The target is very short patch repair endonuclease.

Target sequence: MDKVSSQQRSINMSKIKSKDTKPEKIVRSLLHALGYRFRLHRKTLPGTPDIILPKYKAVIFVNGCFWHGHDGCKRAAIPDTNKEFWERKISANKARDQKNIFDLEKLGYRCLVIWQCELKDKNLLIQRLLNFLTSNTI

Starting nanobody, numbered sequentially along the chain: QLQLVESGGGLVQAGGSMRLSCAASGFSDIVGMGWHRQAPGKQRELVAKIVTDREKYDDSVKGRFTISRDNTKNTVYLQMNSLKVEDTAVYYCAAVSLERDFTYDYWGQGTQVTVSS

Predicted complex (target, then binder):
């Protein structure tokens, strides 16, 4: 029952070392600080969502802007070198992302996509997270 | 050395005010700070927290308690007004920090607040 001793630092369940990206770690730290319980990288779900919140039947994807083709984002600019290759690769990634979201929604999950560039404004990011998790509408 | 040092507790009459302080040192990336309390025979419960600029309060203290943070000193404060006997508890400072690859919870030693009728 005692979560933390008053004289000692404690290490909680979020201590588990992760091999995920820095953006994912930031989103998880915010969710933890806000008081949410979540699971990571559930391979049995379409797209292996980065974060799963079972209580809310919700998943969160934390997408790199380049790799997932964030529309209207400078970080998603395709380099001139091997442009056709990258255009095909990113287009395929975007199509797979849409299919995964469709499949998750068919399973009853609500999906939120957080883009790498959105991490600059943590207050807005928190607002998006709270709106998503406390709202009946998506 | 990661430390949370609380100060400001003590005895106060009902209806009075008290301010708690918690100084954090040695942390690289504090995501949020807050206060919890534990009354005798009860479980530790959230009183107030601040995550970046967003404040959240337990319903029992809304309108009476105010949390604030001084980022230049890495210090969080709890201003407690209109104190009630029910507010008597040990108050613990808490911090959530992202250290390298892990998110950690840290707790202070606690400071006693006693509200007399």

All structures and outcomes described here are computed predictions, not laboratory measurements.

## Step 1: p.Asp105Asn

In the starting design, which is the first parent, CDR3 residue Asp105 hydrogen-bonds to target His32, touches target Asn12 and pairs its backbone with that of target Ser10. Against the parent, the p.Asp105Asn variant loses on predicted affinity.

No reliable pose emerges, and the parent is kept. Asparagine is similar in size to aspartate but neutral, which suggests that the carboxylate matters.

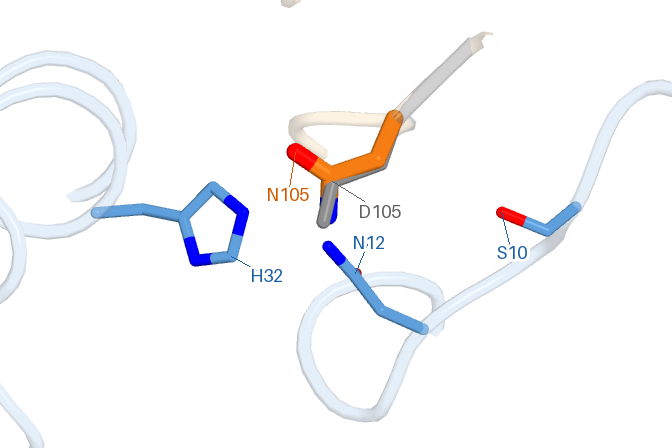
Binder p.Asp105Asn laid onto the parent's pose, with the old side chain in gray, the new one in orange and target Ser10, Asn12 and His32 in blue. Only one of the repeated predictions is pictured each time, with dashes for its possible hydrogen bonds; the text counts only contacts that most of the models share.

## Step 2: p.Asp53Ser and p.Asp105Gln

Asp53 in CDR2 hydrogen-bonds to target Asn123 through both backbone and side chain, while binder Asp105 engages target Ser10, Asn12 and His32. Predicted affinity after p.Asp53Ser and p.Asp105Gln is reduced.

The variant cannot be placed with confidence and is dropped. Losing the carboxylate at binder position 105 may again contribute, but the two effects cannot be separated.

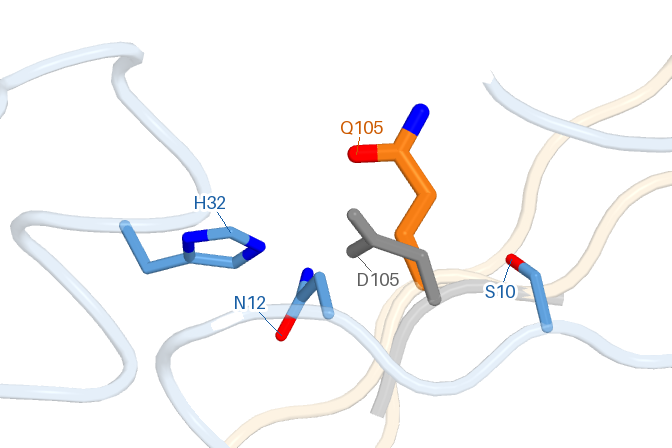
Binder p.Asp105Gln laid onto the parent's pose, with target Ser10, Asn12 and His32.

## Step 3: p.Thr52Arg and p.Phe102Trp

Thr52 in CDR2 hydrogen-bonds to target Asn123 and touches Ile126, and Phe102 in CDR3 rests against target Ile16 and Lys17. With p.Thr52Arg and p.Phe102Trp, the prediction is that binding deteriorates.

The parent is retained. Both new side chains are bulkier, but without a dependable pose the contacts offer no explanation.

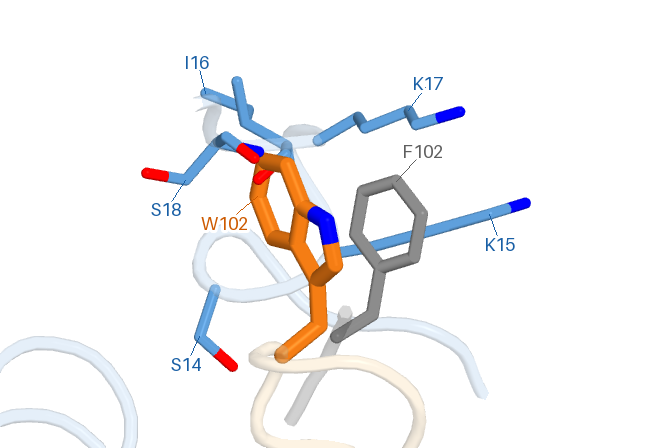
Binder p.Phe102Trp laid onto the parent's pose, with target residues Ser14 to Ser18.

## Step 4: p.Phe102Glu

The binder's Phe102 ring, which lies against target Ile16 and Lys17, gives way to an acidic side chain. Against the parent, the p.Phe102Glu variant wins on predicted affinity by a wide margin.

The pose shifts, and Glu102 forms a salt bridge with target Lys25. Binder Asp101, previously paired with that lysine, now bridges to target Lys22, and binder Val31 gains contact with target Ala33. Adjacent acids probably suit this basic stretch of helix, although the repositioning may matter too. This variant becomes the parent.

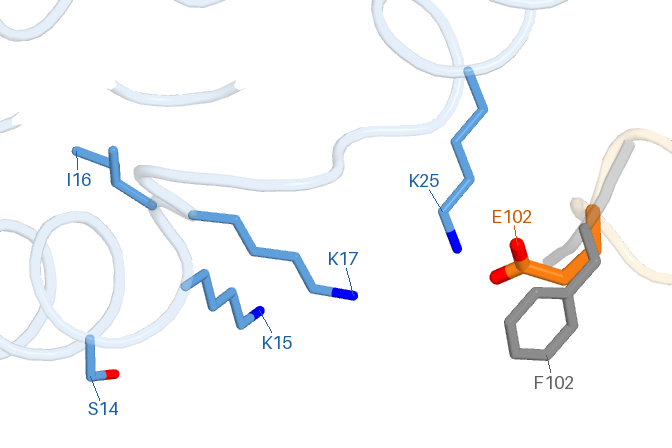
Binder p.Phe102Glu, with target Ile16, Lys17 and Lys25.

## Step 5: p.Thr52Gln and p.Leu98Asp

Binder Thr52 contacts target Asn123 and Ile126, and Leu98 in CDR3 makes a hydrophobic contact with target Ile26. Modelled affinity after p.Thr52Gln and p.Leu98Asp is sharply reduced.

In a shifted pose, Gln52 touches target Lys122 and Ile126 without bonding to Asn123. Asp98 leaves target Ile26 to touch Lys25 and hydrogen-bond to Ser29, and binder Asp101 loses its salt bridge to target Lys22. A charge is plausibly a poor partner for isoleucine, but neither replacement is tested alone. Both are discarded.

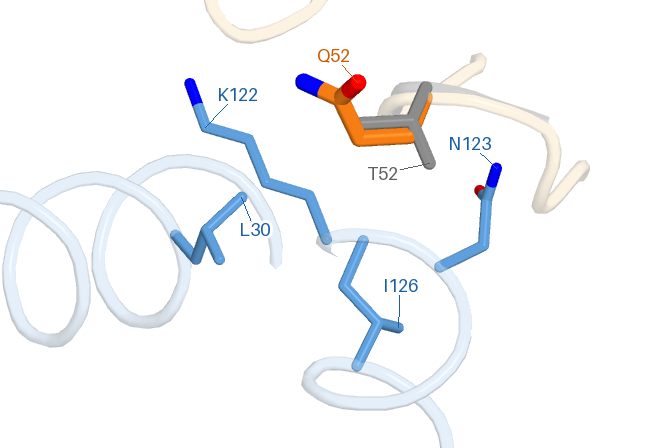
Binder p.Thr52Gln, with the parent laid onto the new pose beside target Leu30, Lys122, Asn123 and Ile126.

## Step 6: p.Asp53Ala and p.Thr103Gln

Binder Asp53 hydrogen-bonds to target Asn123, and Thr103 in CDR3 sits against target Ser29 and His32. For p.Asp53Ala with p.Thr103Gln, the computed result is that binding deteriorates severely.

No trustworthy pose is found, and the parent stands. Alanine has no side-chain hydrogen bond to offer, and glutamine may be too long to sit against the helix, so either could contribute.

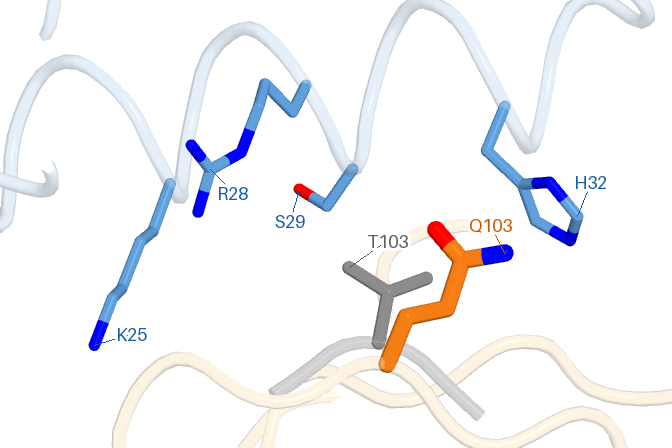
Binder p.Thr103Gln laid onto the parent's pose, with target Lys25, Arg28, Ser29 and His32.

## Step 7: p.Asp101Glu

Binder Asp101 forms a salt bridge with target Lys22 and touches Lys25. Against the parent, the p.Asp101Glu variant roughly ties on predicted affinity.

The pose shifts, and the longer acid bridges to target Lys25 instead. Exchanging one lysine partner for another appears to be an even trade. Aspartate is kept.

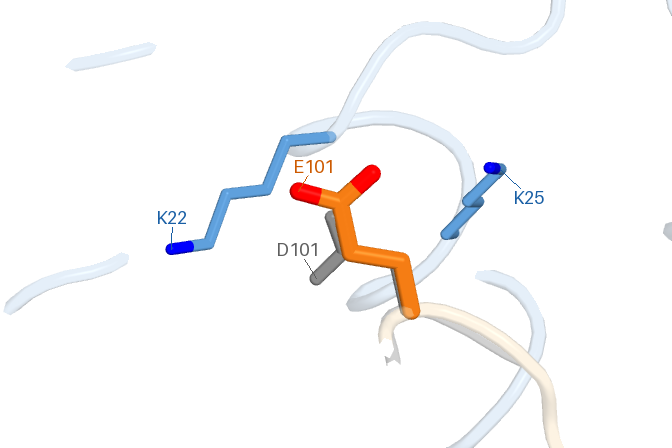
Binder p.Asp101Glu, with the parent laid onto the new pose beside target Lys22 and Lys25.

## Step 8: p.Lys49Asp and p.Val51Thr

In CDR2, Lys49 hydrogen-bonds to the backbone of target Ala33 and Leu34, while Val51 nestles against those residues and target Ile126. Predicted affinity after p.Lys49Asp and p.Val51Thr is greatly reduced.

The variant has no reliable pose and is set aside. Backbone carbonyls at the end of a helix generally favor lysine over a short acid, and threonine brings a hydroxyl to a nonpolar patch. Either change could account for the loss.

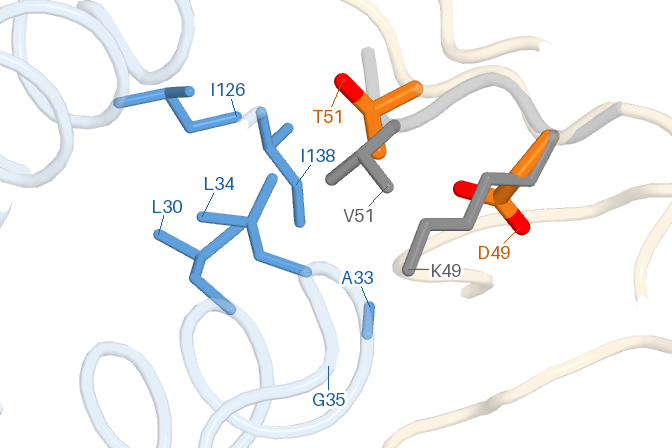
Binder p.Lys49Asp and p.Val51Thr laid onto the parent's pose, with target Leu30, Ala33, Leu34, Gly35 and Ile126.

## Step 9: p.Thr103His and p.Asp105His

Binder Thr103 touches target Ser29 and His32, and binder Asp105 hydrogen-bonds to the same histidine. With p.Thr103His and p.Asp105His, binding is expected to deteriorate markedly.

The placement is uncertain, and the parent is kept. The rings may crowd target His32, and the carboxylate is also gone, so the cause remains unresolved.

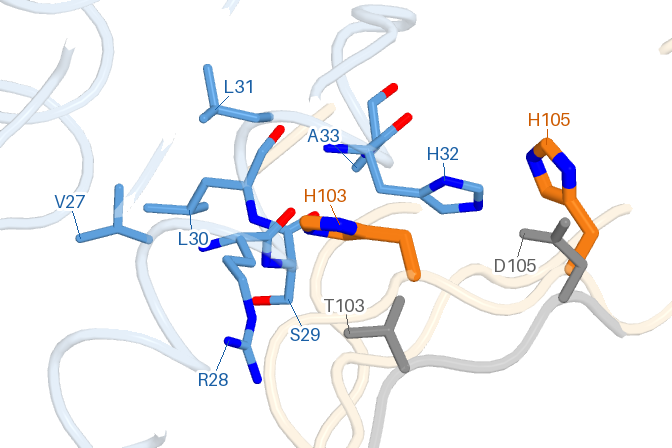
Binder p.Thr103His and p.Asp105His laid onto the parent's pose, with target residues Val27 to Ala33.

## Step 10: p.Asp29Asn and p.Arg54Tyr

Asp29 in CDR1 forms a salt bridge with target Lys122, while Arg54 in CDR2 hydrogen-bonds to target Gln127 and touches Leu130. Against the parent, the variant carrying p.Asp29Asn and p.Arg54Tyr wins on predicted affinity.

Asn29 makes no lasting contact, whereas Tyr54 lies across target Leu34, Ile126 and Leu130. Covering this hydrophobic patch with a ring may outweigh the lost polar interactions, though the gain cannot be assigned to either replacement alone. Both pass into the new parent.

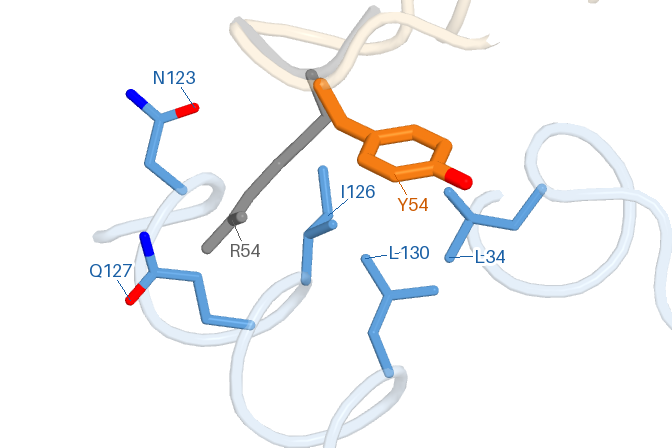
Binder p.Arg54Tyr, with target Leu34, Asn123, Ile126, Gln127 and Leu130.

## Step 11: p.Lys49Gly and p.Asp105Leu

Binder Lys49 hydrogen-bonds to the target backbone at Ala33 and Leu34, and binder Asp105 to target His32. Computed affinity after p.Lys49Gly and p.Asp105Leu is far lower.

No convincing pose results, and neither replacement is kept. The new residues cannot supply those side-chain hydrogen bonds, which probably loosens the hold on this end of the helix.

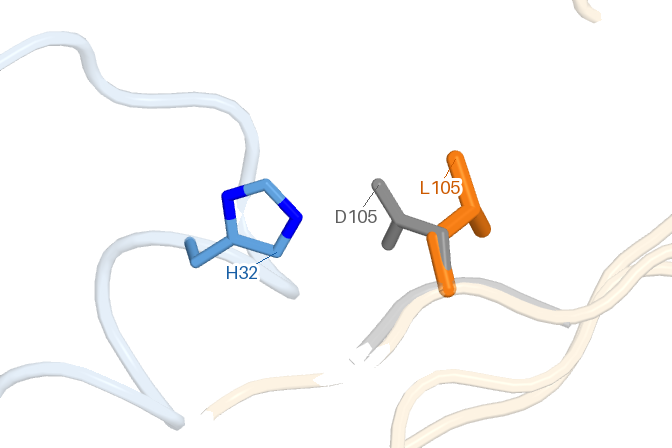
Binder p.Asp105Leu laid onto the parent's pose, with target His32.

## Step 12: p.Val31Ile

Val31 in CDR1 rests on target Ser29 and Leu30. For p.Val31Ile, the prediction is that binding holds about steady.

Isoleucine touches the same residues, so its extra carbon seems to be accommodated without benefit. The parent retains valine.

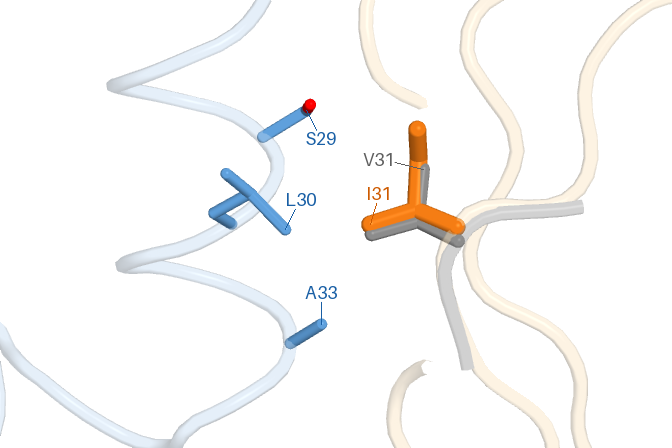
Binder p.Val31Ile, with target Ser29, Leu30 and Ala33.

## Step 13: p.Asp105Ile

Binder Asp105 lies against target His32 and hydrogen-bonds to it. Against the parent, the p.Asp105Ile variant loses heavily on predicted affinity.

It cannot be positioned reliably and is dropped. An isoleucine side chain cannot make the hydrogen bond, and since asparagine also falls short in step 1, the site appears to favor a carboxylate over polarity alone.

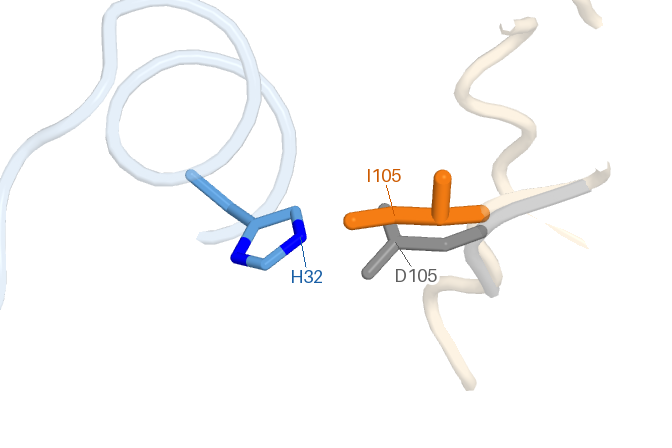
Binder p.Asp105Ile laid onto the parent's pose, with target His32.

## Step 14: p.Thr52Tyr

In the current parent, binder Thr52 merely touches target Asn123, without a hydrogen bond. Predicted affinity after p.Thr52Tyr is improved.

Tyr52 reaches target Leu30, Lys122 and Ile126, while binder Val51 gives up its contact with that isoleucine. The ring probably covers the nonpolar surface between the target helices more fully. Length alone may not suffice, given arginine and glutamine in steps 3 and 5, although each came with a second replacement. The Tyr52 variant becomes the parent.

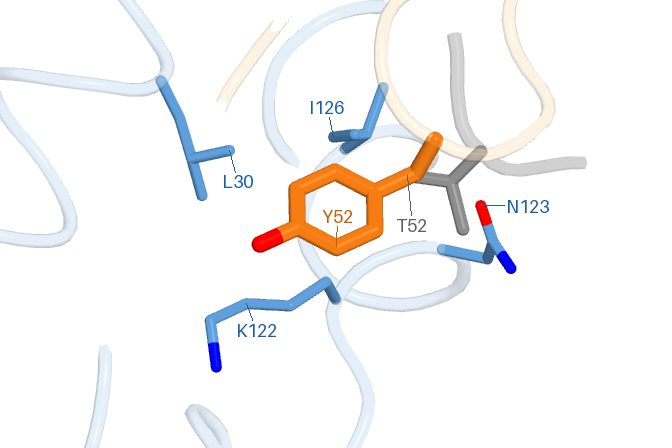
Binder p.Thr52Tyr, with target Leu30, Lys122, Asn123 and Ile126.

## Step 15: p.Asp53Asn

Binder Asp53 holds target Asn123 through backbone and side-chain hydrogen bonds. With p.Asp53Asn, modelled binding holds roughly steady.

Asparagine preserves the backbone bond and the packing but loses the side-chain bond, suggesting that neither this bond nor the charge contributes much. The parent is unchanged.

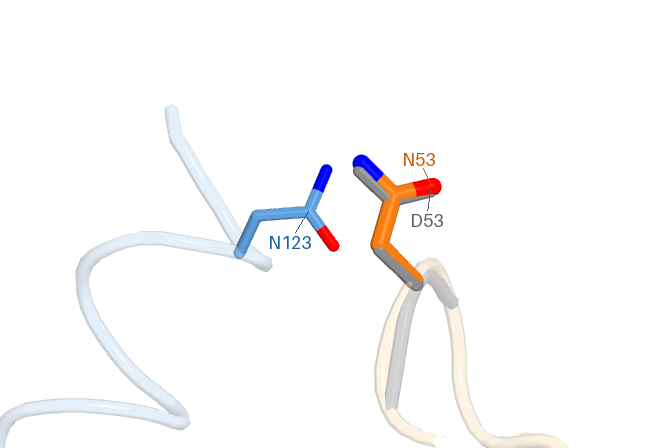
Binder p.Asp53Asn, with target Asn123.

## Step 16: p.Tyr104Gln

Tyr104 in CDR3 touches target Ile11 and Lys15 in the starting design but has no persistent contact in the parent. Against the parent, the p.Tyr104Gln variant essentially ties on predicted affinity.

Glutamine likewise finds no stable partner, which probably explains the tolerance. The salt bridge from binder Glu102 to target Lys25 also disappears, hinting that the gain in step 4 rests on more than that pairing. Tyrosine is kept.

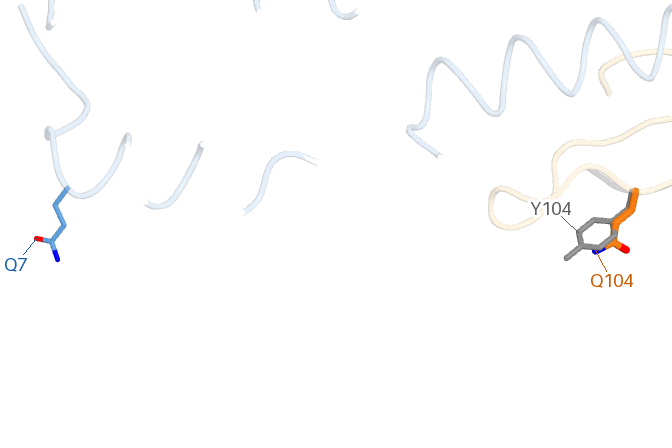
Binder p.Tyr104Gln, with target Gln7.

## Resulting design and target preferences

The best design is the step 14 variant, which carries p.Asp29Asn, p.Thr52Tyr, p.Arg54Tyr and p.Phe102Glu. It is predicted to bind far better than the starting design, and its interface is modelled with confidence.

Final sequence: QLQLVESGGGLVQAGGSMRLSCAASGFSNIVGMGWHRQAPGKQRELVAKIVYDYEKYDDSVKGRFTISRDNTKNTVYLQMNSLKVEDTAVYYCAAVSLERDETYDYWGQGTQVTVSS

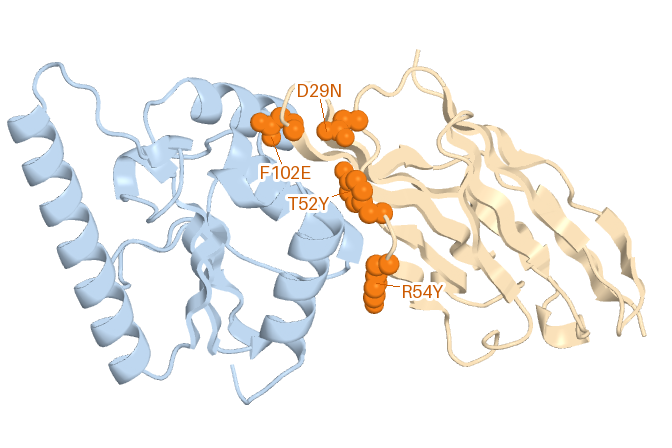
The whole final complex, with the target in pale blue, the binder in pale orange and side chains that differ from the start as orange spheres.

The predictions favor a binder that spans two helical stretches of the target, Lys22 to Leu34 and Lys122 to Leu130. Tyrosines at binder positions 52 and 54 suit the hydrophobic surface formed by target Leu30, Leu34, Ile126 and Leu130, although only Tyr52 is tested alone. Aliphatic side chains at binder positions 31, 51, 96 and 98, together with the compact Thr103, line the first helix.

Among polar residues, the predictions favor acids at binder positions 101 and 102, facing target Lys22 and Lys25, and aspartate at 105, facing target His32. They also support keeping binder Lys49 against the target backbone at Ala33 and Leu34, and the backbone hydrogen bond from binder position 53 to target Asn123. Conservative replacements at binder positions 31, 53 and 101 are tolerated, as is glutamine at 104.

The clearest change to avoid is replacing binder Asp105, since every variant that does so has lower predicted affinity. On the weaker evidence of paired replacements, the predictions also disfavor removing binder Lys49, making positions 51 or 98 polar or charged, and enlarging Thr103.